Scientist: Let's start with the surface the binder covers on our target, YraN family protein from Gammaproteobacteria. It combines a greasy helix end, the loop that follows it and nearby strands, with arginines and a few acidic residues around them. Here are the two starting sequences.
Target: MRTWRQRRGRAAENRALAAARERGLTCLARNFQCRQGELDLVLDDGDEVVIVEVRYRNRTDYGDPAATVNAAKRRRIIAAARLFLLAHPALGDRGVRFDVVAVGPGERLEWIEAAFDADNW
Starting design: RRKRVSFFELLAEFLENINEDGVEVYYVDVDDGGGDGDVTKPSKVTKEQIKENKKQYKKWKKAMAAAQ
What holds the starting design in place?

Colleague: Mostly its first helix. There the binder's Phe7, Leu10, Leu11 and Phe14 cover target residues Leu83, Leu85, Leu86 and Leu91. Gln49 and Asn53, on the binder's second helix, hydrogen-bond to the target's backbone at Ala87 and Leu86. A loop carrying Tyr27 and Val28 lies along the target strand at Phe32 to Cys34. Every structure here, and every change in binding, is computed rather than measured, so whether any design really binds is unknown.

Scientist: The starting design is the baseline, then. Could Y26W boost the binder's affinity for the target?

Colleague: No, binding likely stays level, so the baseline stands. Position 26 is in the strand-facing loop, where Tyr26 only grazes target Cys34 and Arg35. Trp26 sits against Gln33 and Cys34 and adds a backbone-to-backbone hydrogen bond with Gln33. The contacts don't show why that brings no gain.

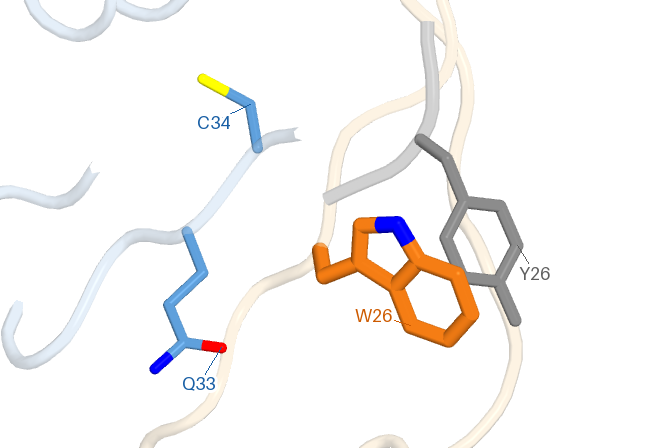
Close-up of Y26W, old side chain gray, new one orange and target residues Gln33 and Cys34 blue, with the old binder laid onto the new pose. Here and below, any dashes link polar atoms that lie close in one sampled model; the text counts only contacts that most of the models share.

Scientist: Is binding lost with L10H + F14P?

Colleague: Yes, a large decline is predicted, and the baseline is kept. Both positions are on the first helix. Leu10 rests on target Leu85 and Val96, while its backbone hydrogen-bonds to Arg82; Phe14 covers Leu83 and Leu86. The variant has no pose reliable enough to read. Polar histidine probably suits a greasy patch poorly, and proline tends to break helices, but the two edits can't be separated.

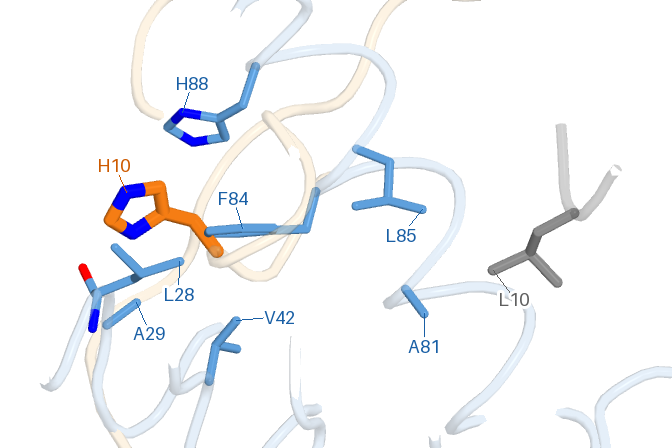
Close-up of L10H, laid onto the earlier design's pose, with target residues Leu28, Ala29, Val42, Ala81, Phe84, Leu85 and His88.

Scientist: Rate D31Y as positive, negative or null for affinity.

Colleague: Null, most likely, and the baseline doesn't change. The binder's Asp31, in a loop, brushes target Arg30 and Asn31. Tyr31 brushes Cys27 through Arg30 just as lightly. A position with so little contact probably has little to lose or gain.

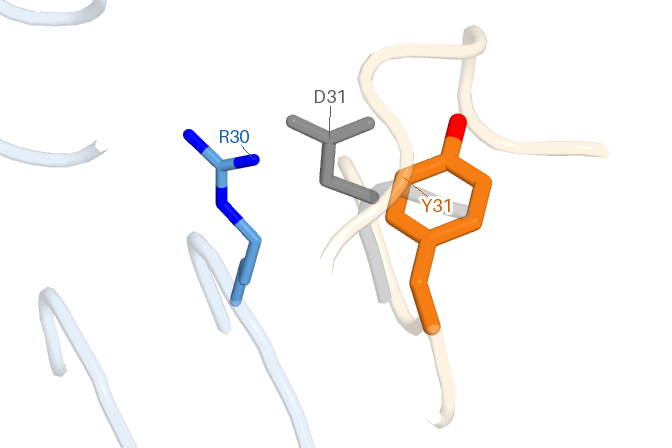
Close-up of D31Y, with the old binder laid onto the new pose and target residue Arg30.

Scientist: Does the binder bind the target better with R2T?

Colleague: No, about the same by prediction, so the edit is not carried forward. Arg2, near the start of the chain, lightly touches target Asp117 and Asp119, and Thr2 touches only Asp117. Threonine gives up a positive charge near two acids, but the contact was slight to begin with. Elsewhere, the binder's Glu24 gains a salt bridge with target Arg35.

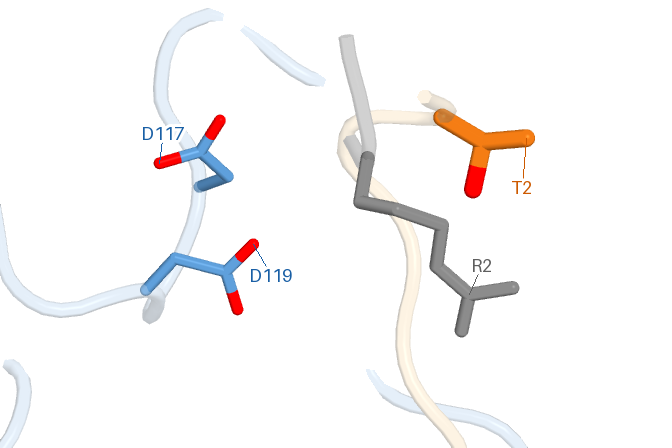
Close-up of R2T, with target residues Asp117 and Asp119.

Scientist: Classify the effect of F8M on binding: increased, decreased or unchanged?

Colleague: Decreased, and by a wide margin in the predictions; the baseline keeps Phe8. That first-helix ring lies against target Gly92. With Met8, the predicted pose is too uncertain to interpret. Methionine is greasy too, so the loss may come from giving up the flat aromatic ring.

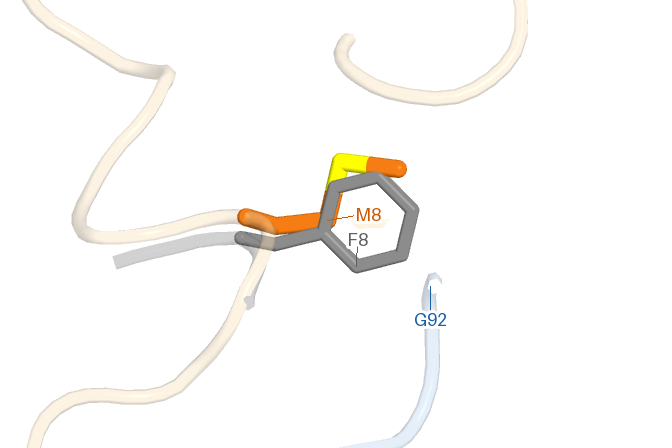
Close-up of F8M, with target residue Gly92.

Scientist: If the binder carried L11I, would its binding get stronger?

Colleague: No, it would be expected to weaken instead, and the baseline stays. Leu11 and Ile11 both press on target Arg82 and Leu85 from the first helix, so the direct contacts don't explain the drop. Changes elsewhere might: the binder's Arg4 loses its salt bridge with Glu113, and Ile50 comes away from Leu86. A new Glu24 salt bridge with Arg35 and a Leu10 contact with Arg82 don't make up for it.

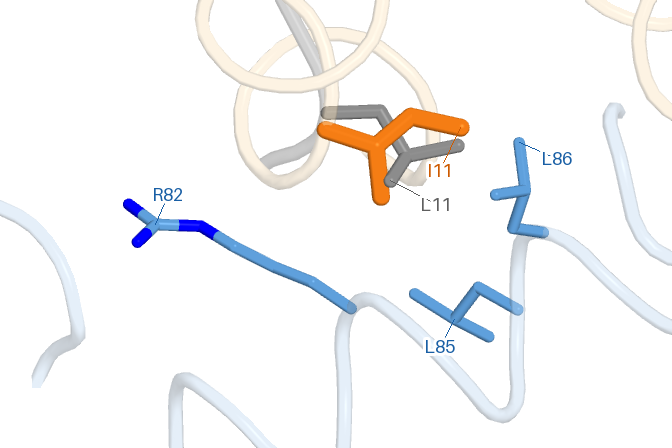
Close-up of L11I, with target residues Arg82, Leu85 and Leu86.

Scientist: Could Q56Y, on the second helix, raise affinity?

Colleague: No, it is predicted to weaken binding heavily, so the baseline keeps Gln56. That glutamine touches target Pro89 and Gly92 only lightly. The tyrosine version gives no trustworthy pose, so its contacts can't be compared. The larger ring may simply crowd this spot.

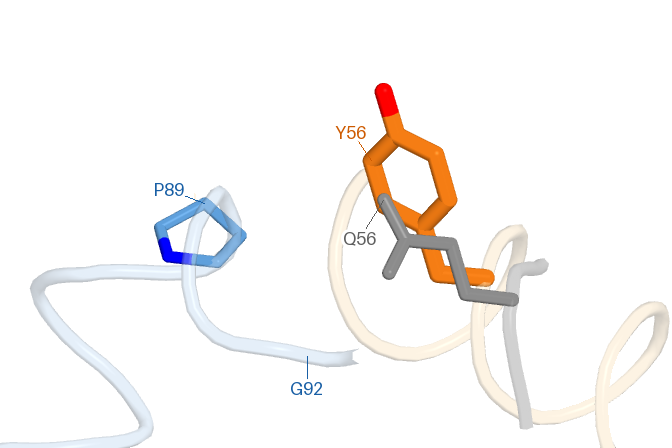
Close-up of Q56Y, with target residues Pro89 and Gly92.

Scientist: Back to position 10. Is binding lost with L10M?

Colleague: No, it's preserved, as far as the predictions go, but without a gain, so Leu10 stays in the baseline. Met10 keeps the backbone hydrogen bond to target Arg82 and the contacts with Leu85 and Val96, and also reaches Phe98 and Ala118. One greasy side chain replaces another, which fits a level result. Nearby, the binder's Arg4 trades its salt bridge with Glu48 for one with Asp47.

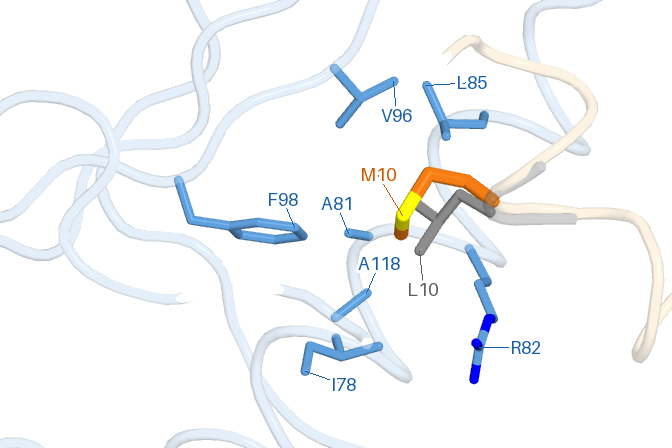
Close-up of L10M, with target residues Ile78, Ala81, Arg82, Leu85, Val96, Phe98 and Ala118.

Scientist: Rate Q49Y as positive, negative or null.

Colleague: Negative, most likely, and strongly so; the baseline is unchanged. Gln49, on the second helix, hydrogen-bonds through its side chain to the target's backbone at Ala87 and lies against Ala87 and Pro89. No dependable pose comes out for Tyr49. A bulky ring probably can't stand in for glutamine's compact polar group.

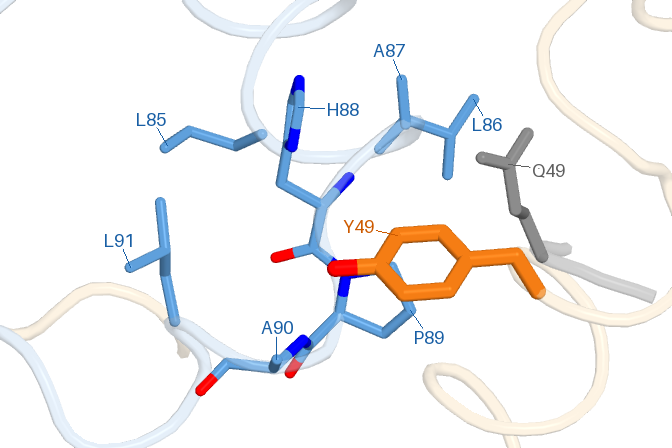
Close-up of Q49Y, laid onto the earlier design's pose, with target residues Leu85, Leu86, Ala87, His88, Pro89, Ala90 and Leu91.

Scientist: Does the binder bind better with Y27W?

Colleague: Yes, better, according to the predictions, and Trp27 joins the baseline. Tyr27 lies on target Phe32 and Cys34. Trp27 covers Gln33 and Cys34 and adds a backbone-to-backbone hydrogen bond with Gln33. Its larger aromatic surface may help. Around it, the binder's Tyr26 now rests on Phe32 and Glu24 on Leu83, though Phe14 loses its contact with Leu83.

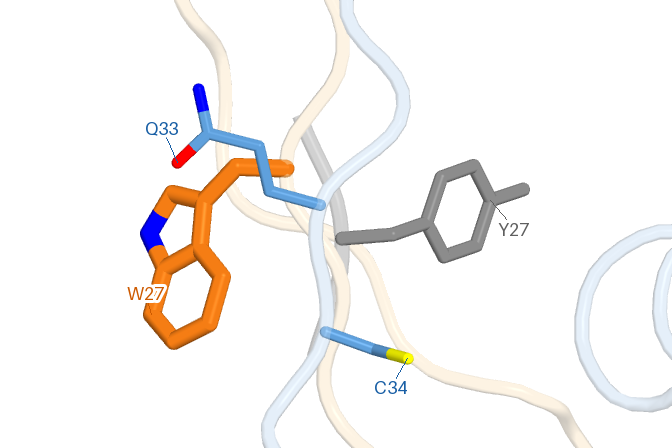
Close-up of Y27W, with the old binder laid onto the new pose and target residues Gln33 and Cys34.

Scientist: Classify R4V: increased, decreased or unchanged binding?

Colleague: Unchanged, by prediction, so the baseline keeps Arg4. From its loop, Arg4 makes salt bridges with target Glu48 and Glu113 but also sits near Arg97, which carries the same charge. Val4 just rests on Glu48 and Gly95. Removing attraction and repulsion together may roughly cancel out.

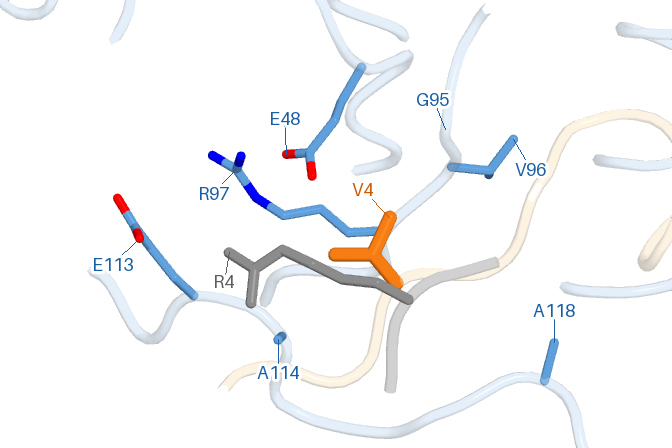
Close-up of R4V, with target residues Glu48, Gly95, Val96, Arg97, Glu113, Ala114 and Ala118.

Scientist: If the binder carried L10V, would its binding get stronger?

Colleague: Yes, it would be expected to get stronger, and Val10 enters the baseline. It keeps the backbone hydrogen bond to target Arg82 and the contacts with Leu85 and Val96, and adds Trp121. A smaller greasy side chain seems to suit this patch. The binder's Arg2 also gains a salt bridge with Glu48, so the benefit may not all arise at position 10.

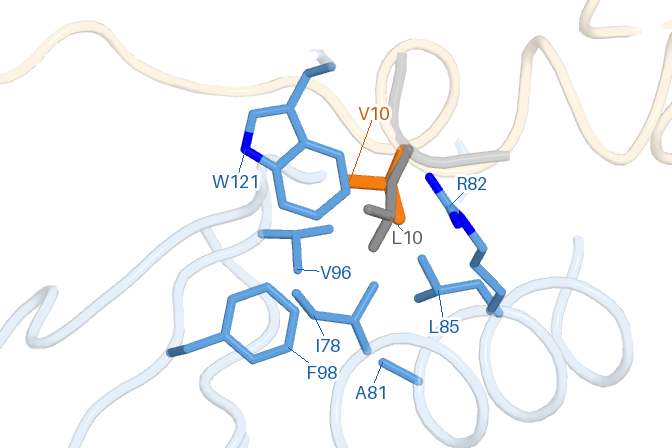
Close-up of L10V, with target residues Ile78, Ala81, Arg82, Leu85, Val96, Phe98 and Trp121.

Scientist: Could F7Y + W27Y improve affinity? The second edit restores the original tyrosine.

Colleague: No, the pair is predicted to weaken binding, and the baseline keeps Phe7 and Trp27. Tyr7 holds all of Phe7's contacts, with Leu85, Leu91, Gly92 and Arg94, and adds a side-chain hydrogen bond to the backbone of Leu85. Tyr27 leaves Gln33 and Cys34 for Phe32, Phe84 and His88. The binder's Leu11, Glu24 and Tyr26 each lose a contact as well. Loss of the tryptophan may matter, but the pair can't be split.

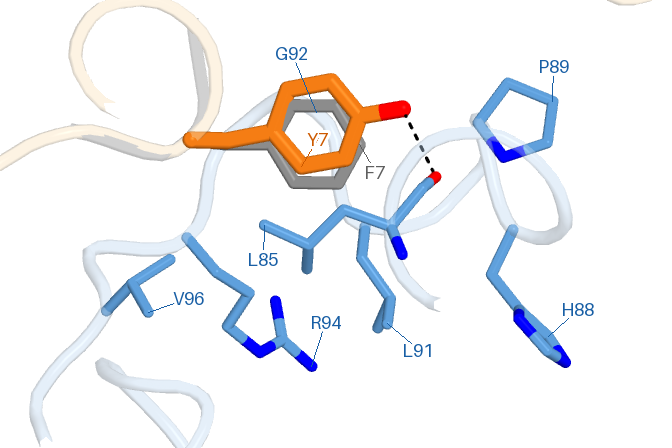
Close-up of F7Y, with target residues Leu85, His88, Pro89, Leu91, Gly92, Arg94 and Val96.

Scientist: Is binding lost with Y26F?

Colleague: Yes, binding is predicted to decline, and Tyr26 remains in the baseline. Tyr26 rests on target Phe32 and Ala87; Phe26 only skims Phe32, Gln33 and Cys34. The edit removes just a hydroxyl, so that polar group may help hold the ring in place. Val5 and Val10 on the binder also lose Trp121.

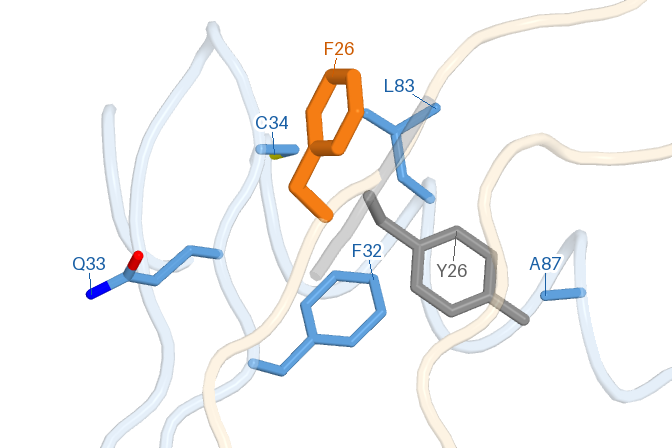
Close-up of Y26F, with target residues Phe32, Gln33, Cys34, Leu83 and Ala87.

Scientist: Rate F7D + D36T.

Colleague: Negative, most likely, and by a large margin; neither edit is kept. Phe7 covers target Leu85, Leu91 and Gly92, whereas the binder's Asp36, in a loop, barely meets the target at Arg2. The double variant yields no pose worth reading. A charged aspartate among leucines is a plausible cause, though D36T isn't tested alone.

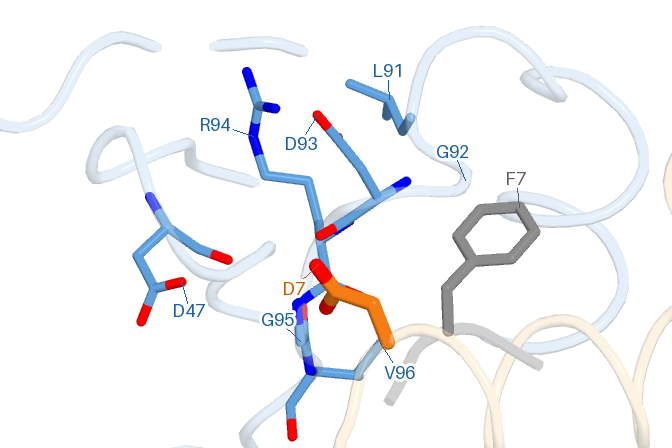
Close-up of F7D, laid onto the earlier design's pose, with target residues Asp47, Leu91, Gly92, Asp93, Arg94, Gly95 and Val96.

Scientist: Does the binder do better with F14L + G22D?

Colleague: Yes, better, the predictions say, and both edits enter the baseline. Phe14 rests on target Leu86; Leu14 covers both Arg82 and Leu86. Position 22, in a loop, has no lasting contact with the target before or after. The binder's Glu13 also gains a salt bridge with Arg82, a pairing of opposite charges that may contribute. The two edits can't be credited separately.

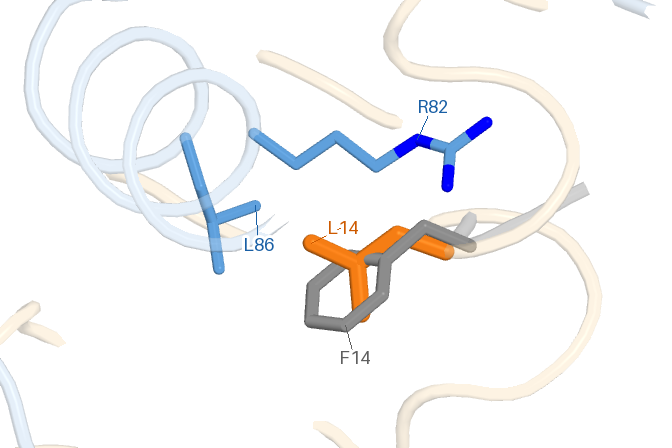
Close-up of F14L, with target residues Arg82 and Leu86.

Scientist: Classify V28L.

Colleague: Decreased, most likely, so the baseline keeps Val28. In the strand-facing loop, Val28 sits on target Phe32, while Leu28 merely brushes Gln33. The longer side chain may fit less well there. A new salt bridge between the binder's Glu24 and target Arg35 doesn't rescue it.

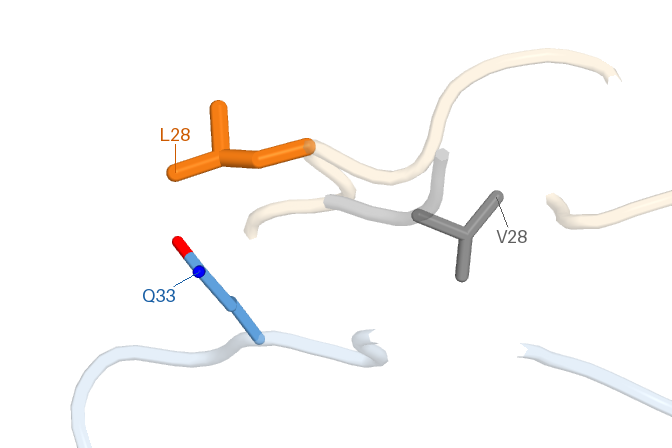
Close-up of V28L, with the old binder laid onto the new pose and target residue Gln33.

Scientist: If the binder carried Y26E + G33Y, would it bind more strongly?

Colleague: No, it would probably weaken instead, and the baseline holds. Glu26 loses Tyr26's contacts with target Phe32 and Ala87, as expected when a charge replaces an aromatic ring. Tyr33 does settle on Arg30, where Gly33 made only slight contact. But the whole pose shifts, and the Glu13 salt bridge with Arg82 disappears, so the blame can't be assigned to one edit.

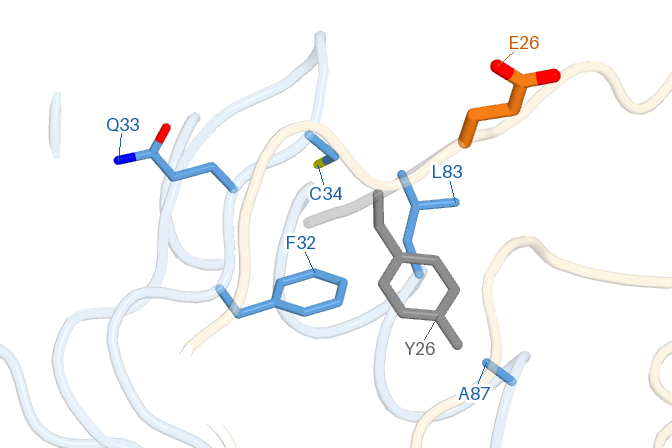
Close-up of Y26E, with target residues Phe32, Gln33, Cys34, Leu83 and Ala87.

Scientist: Could R4K + D36E boost binding?

Colleague: No, binding likely stays level, and the baseline is retained. Arg4 has a salt bridge with target Asp47 and side-chain hydrogen bonds to the backbone of Asp47 and Asp93. Lys4 keeps the salt bridge but not those hydrogen bonds. Position 36 has no steady contact either way. The retained positive charge may be enough to hold binding level.

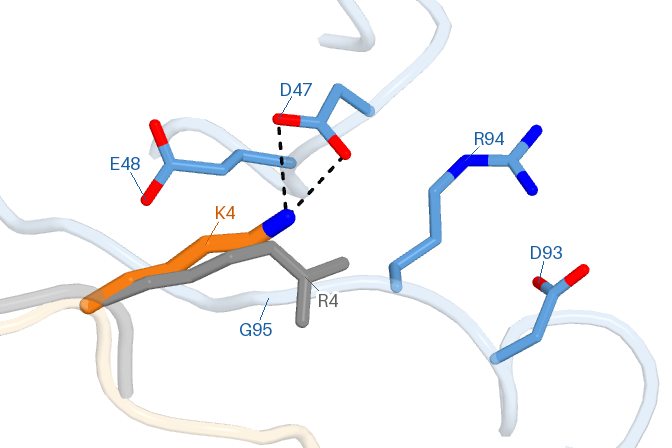
Close-up of R4K, with target residues Asp47, Glu48, Asp93, Arg94 and Gly95.

Scientist: Which design comes out best overall, and what does it carry?

Colleague: The current baseline: the starting design plus Y27W, L10V and F14L + G22D. It is predicted to bind far better than the start.
Final design: RRKRVSFFEVLAELLENINEDDVEVYWVDVDDGGGDGDVTKPSKVTKEQIKENKKQYKKWKKAMAAAQ

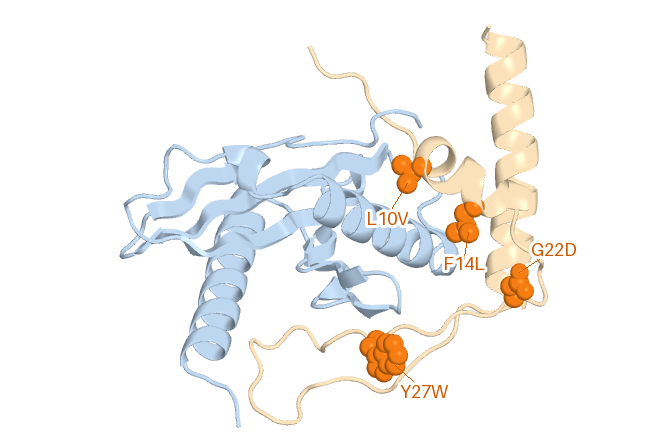
The whole final complex, target pale blue and binder pale orange, with the side chains that differ from the start as orange spheres.

Scientist: So what does this target want from a binder?

Colleague: The predictions favor a greasy first helix over target Arg82, Leu85, Leu86 and Leu91. Position 10 does best with valine, while leucine and methionine rank level with each other. Position 11 prefers leucine to isoleucine, and position 8 favors phenylalanine over methionine. Phenylalanine also looks right at 7, and leucine at 14, but those edits were only tried in pairs.

Along the target strand at Phe32 to Cys34, they favor tryptophan at 27, valine at 28 and tyrosine at 26, where phenylalanine does worse. Tryptophan at 26 was level, but only beside the original Tyr27. On the second helix, keep glutamine at 49 and 56, since tyrosine is heavily penalized at both.

The edge is more forgiving. Position 4 takes arginine, lysine or valine with little change, and single edits at 2 and 31 matter little. Avoid bulky rings in place of those glutamines, and be wary of charge or proline in the greasy core, though there the evidence comes only from paired edits.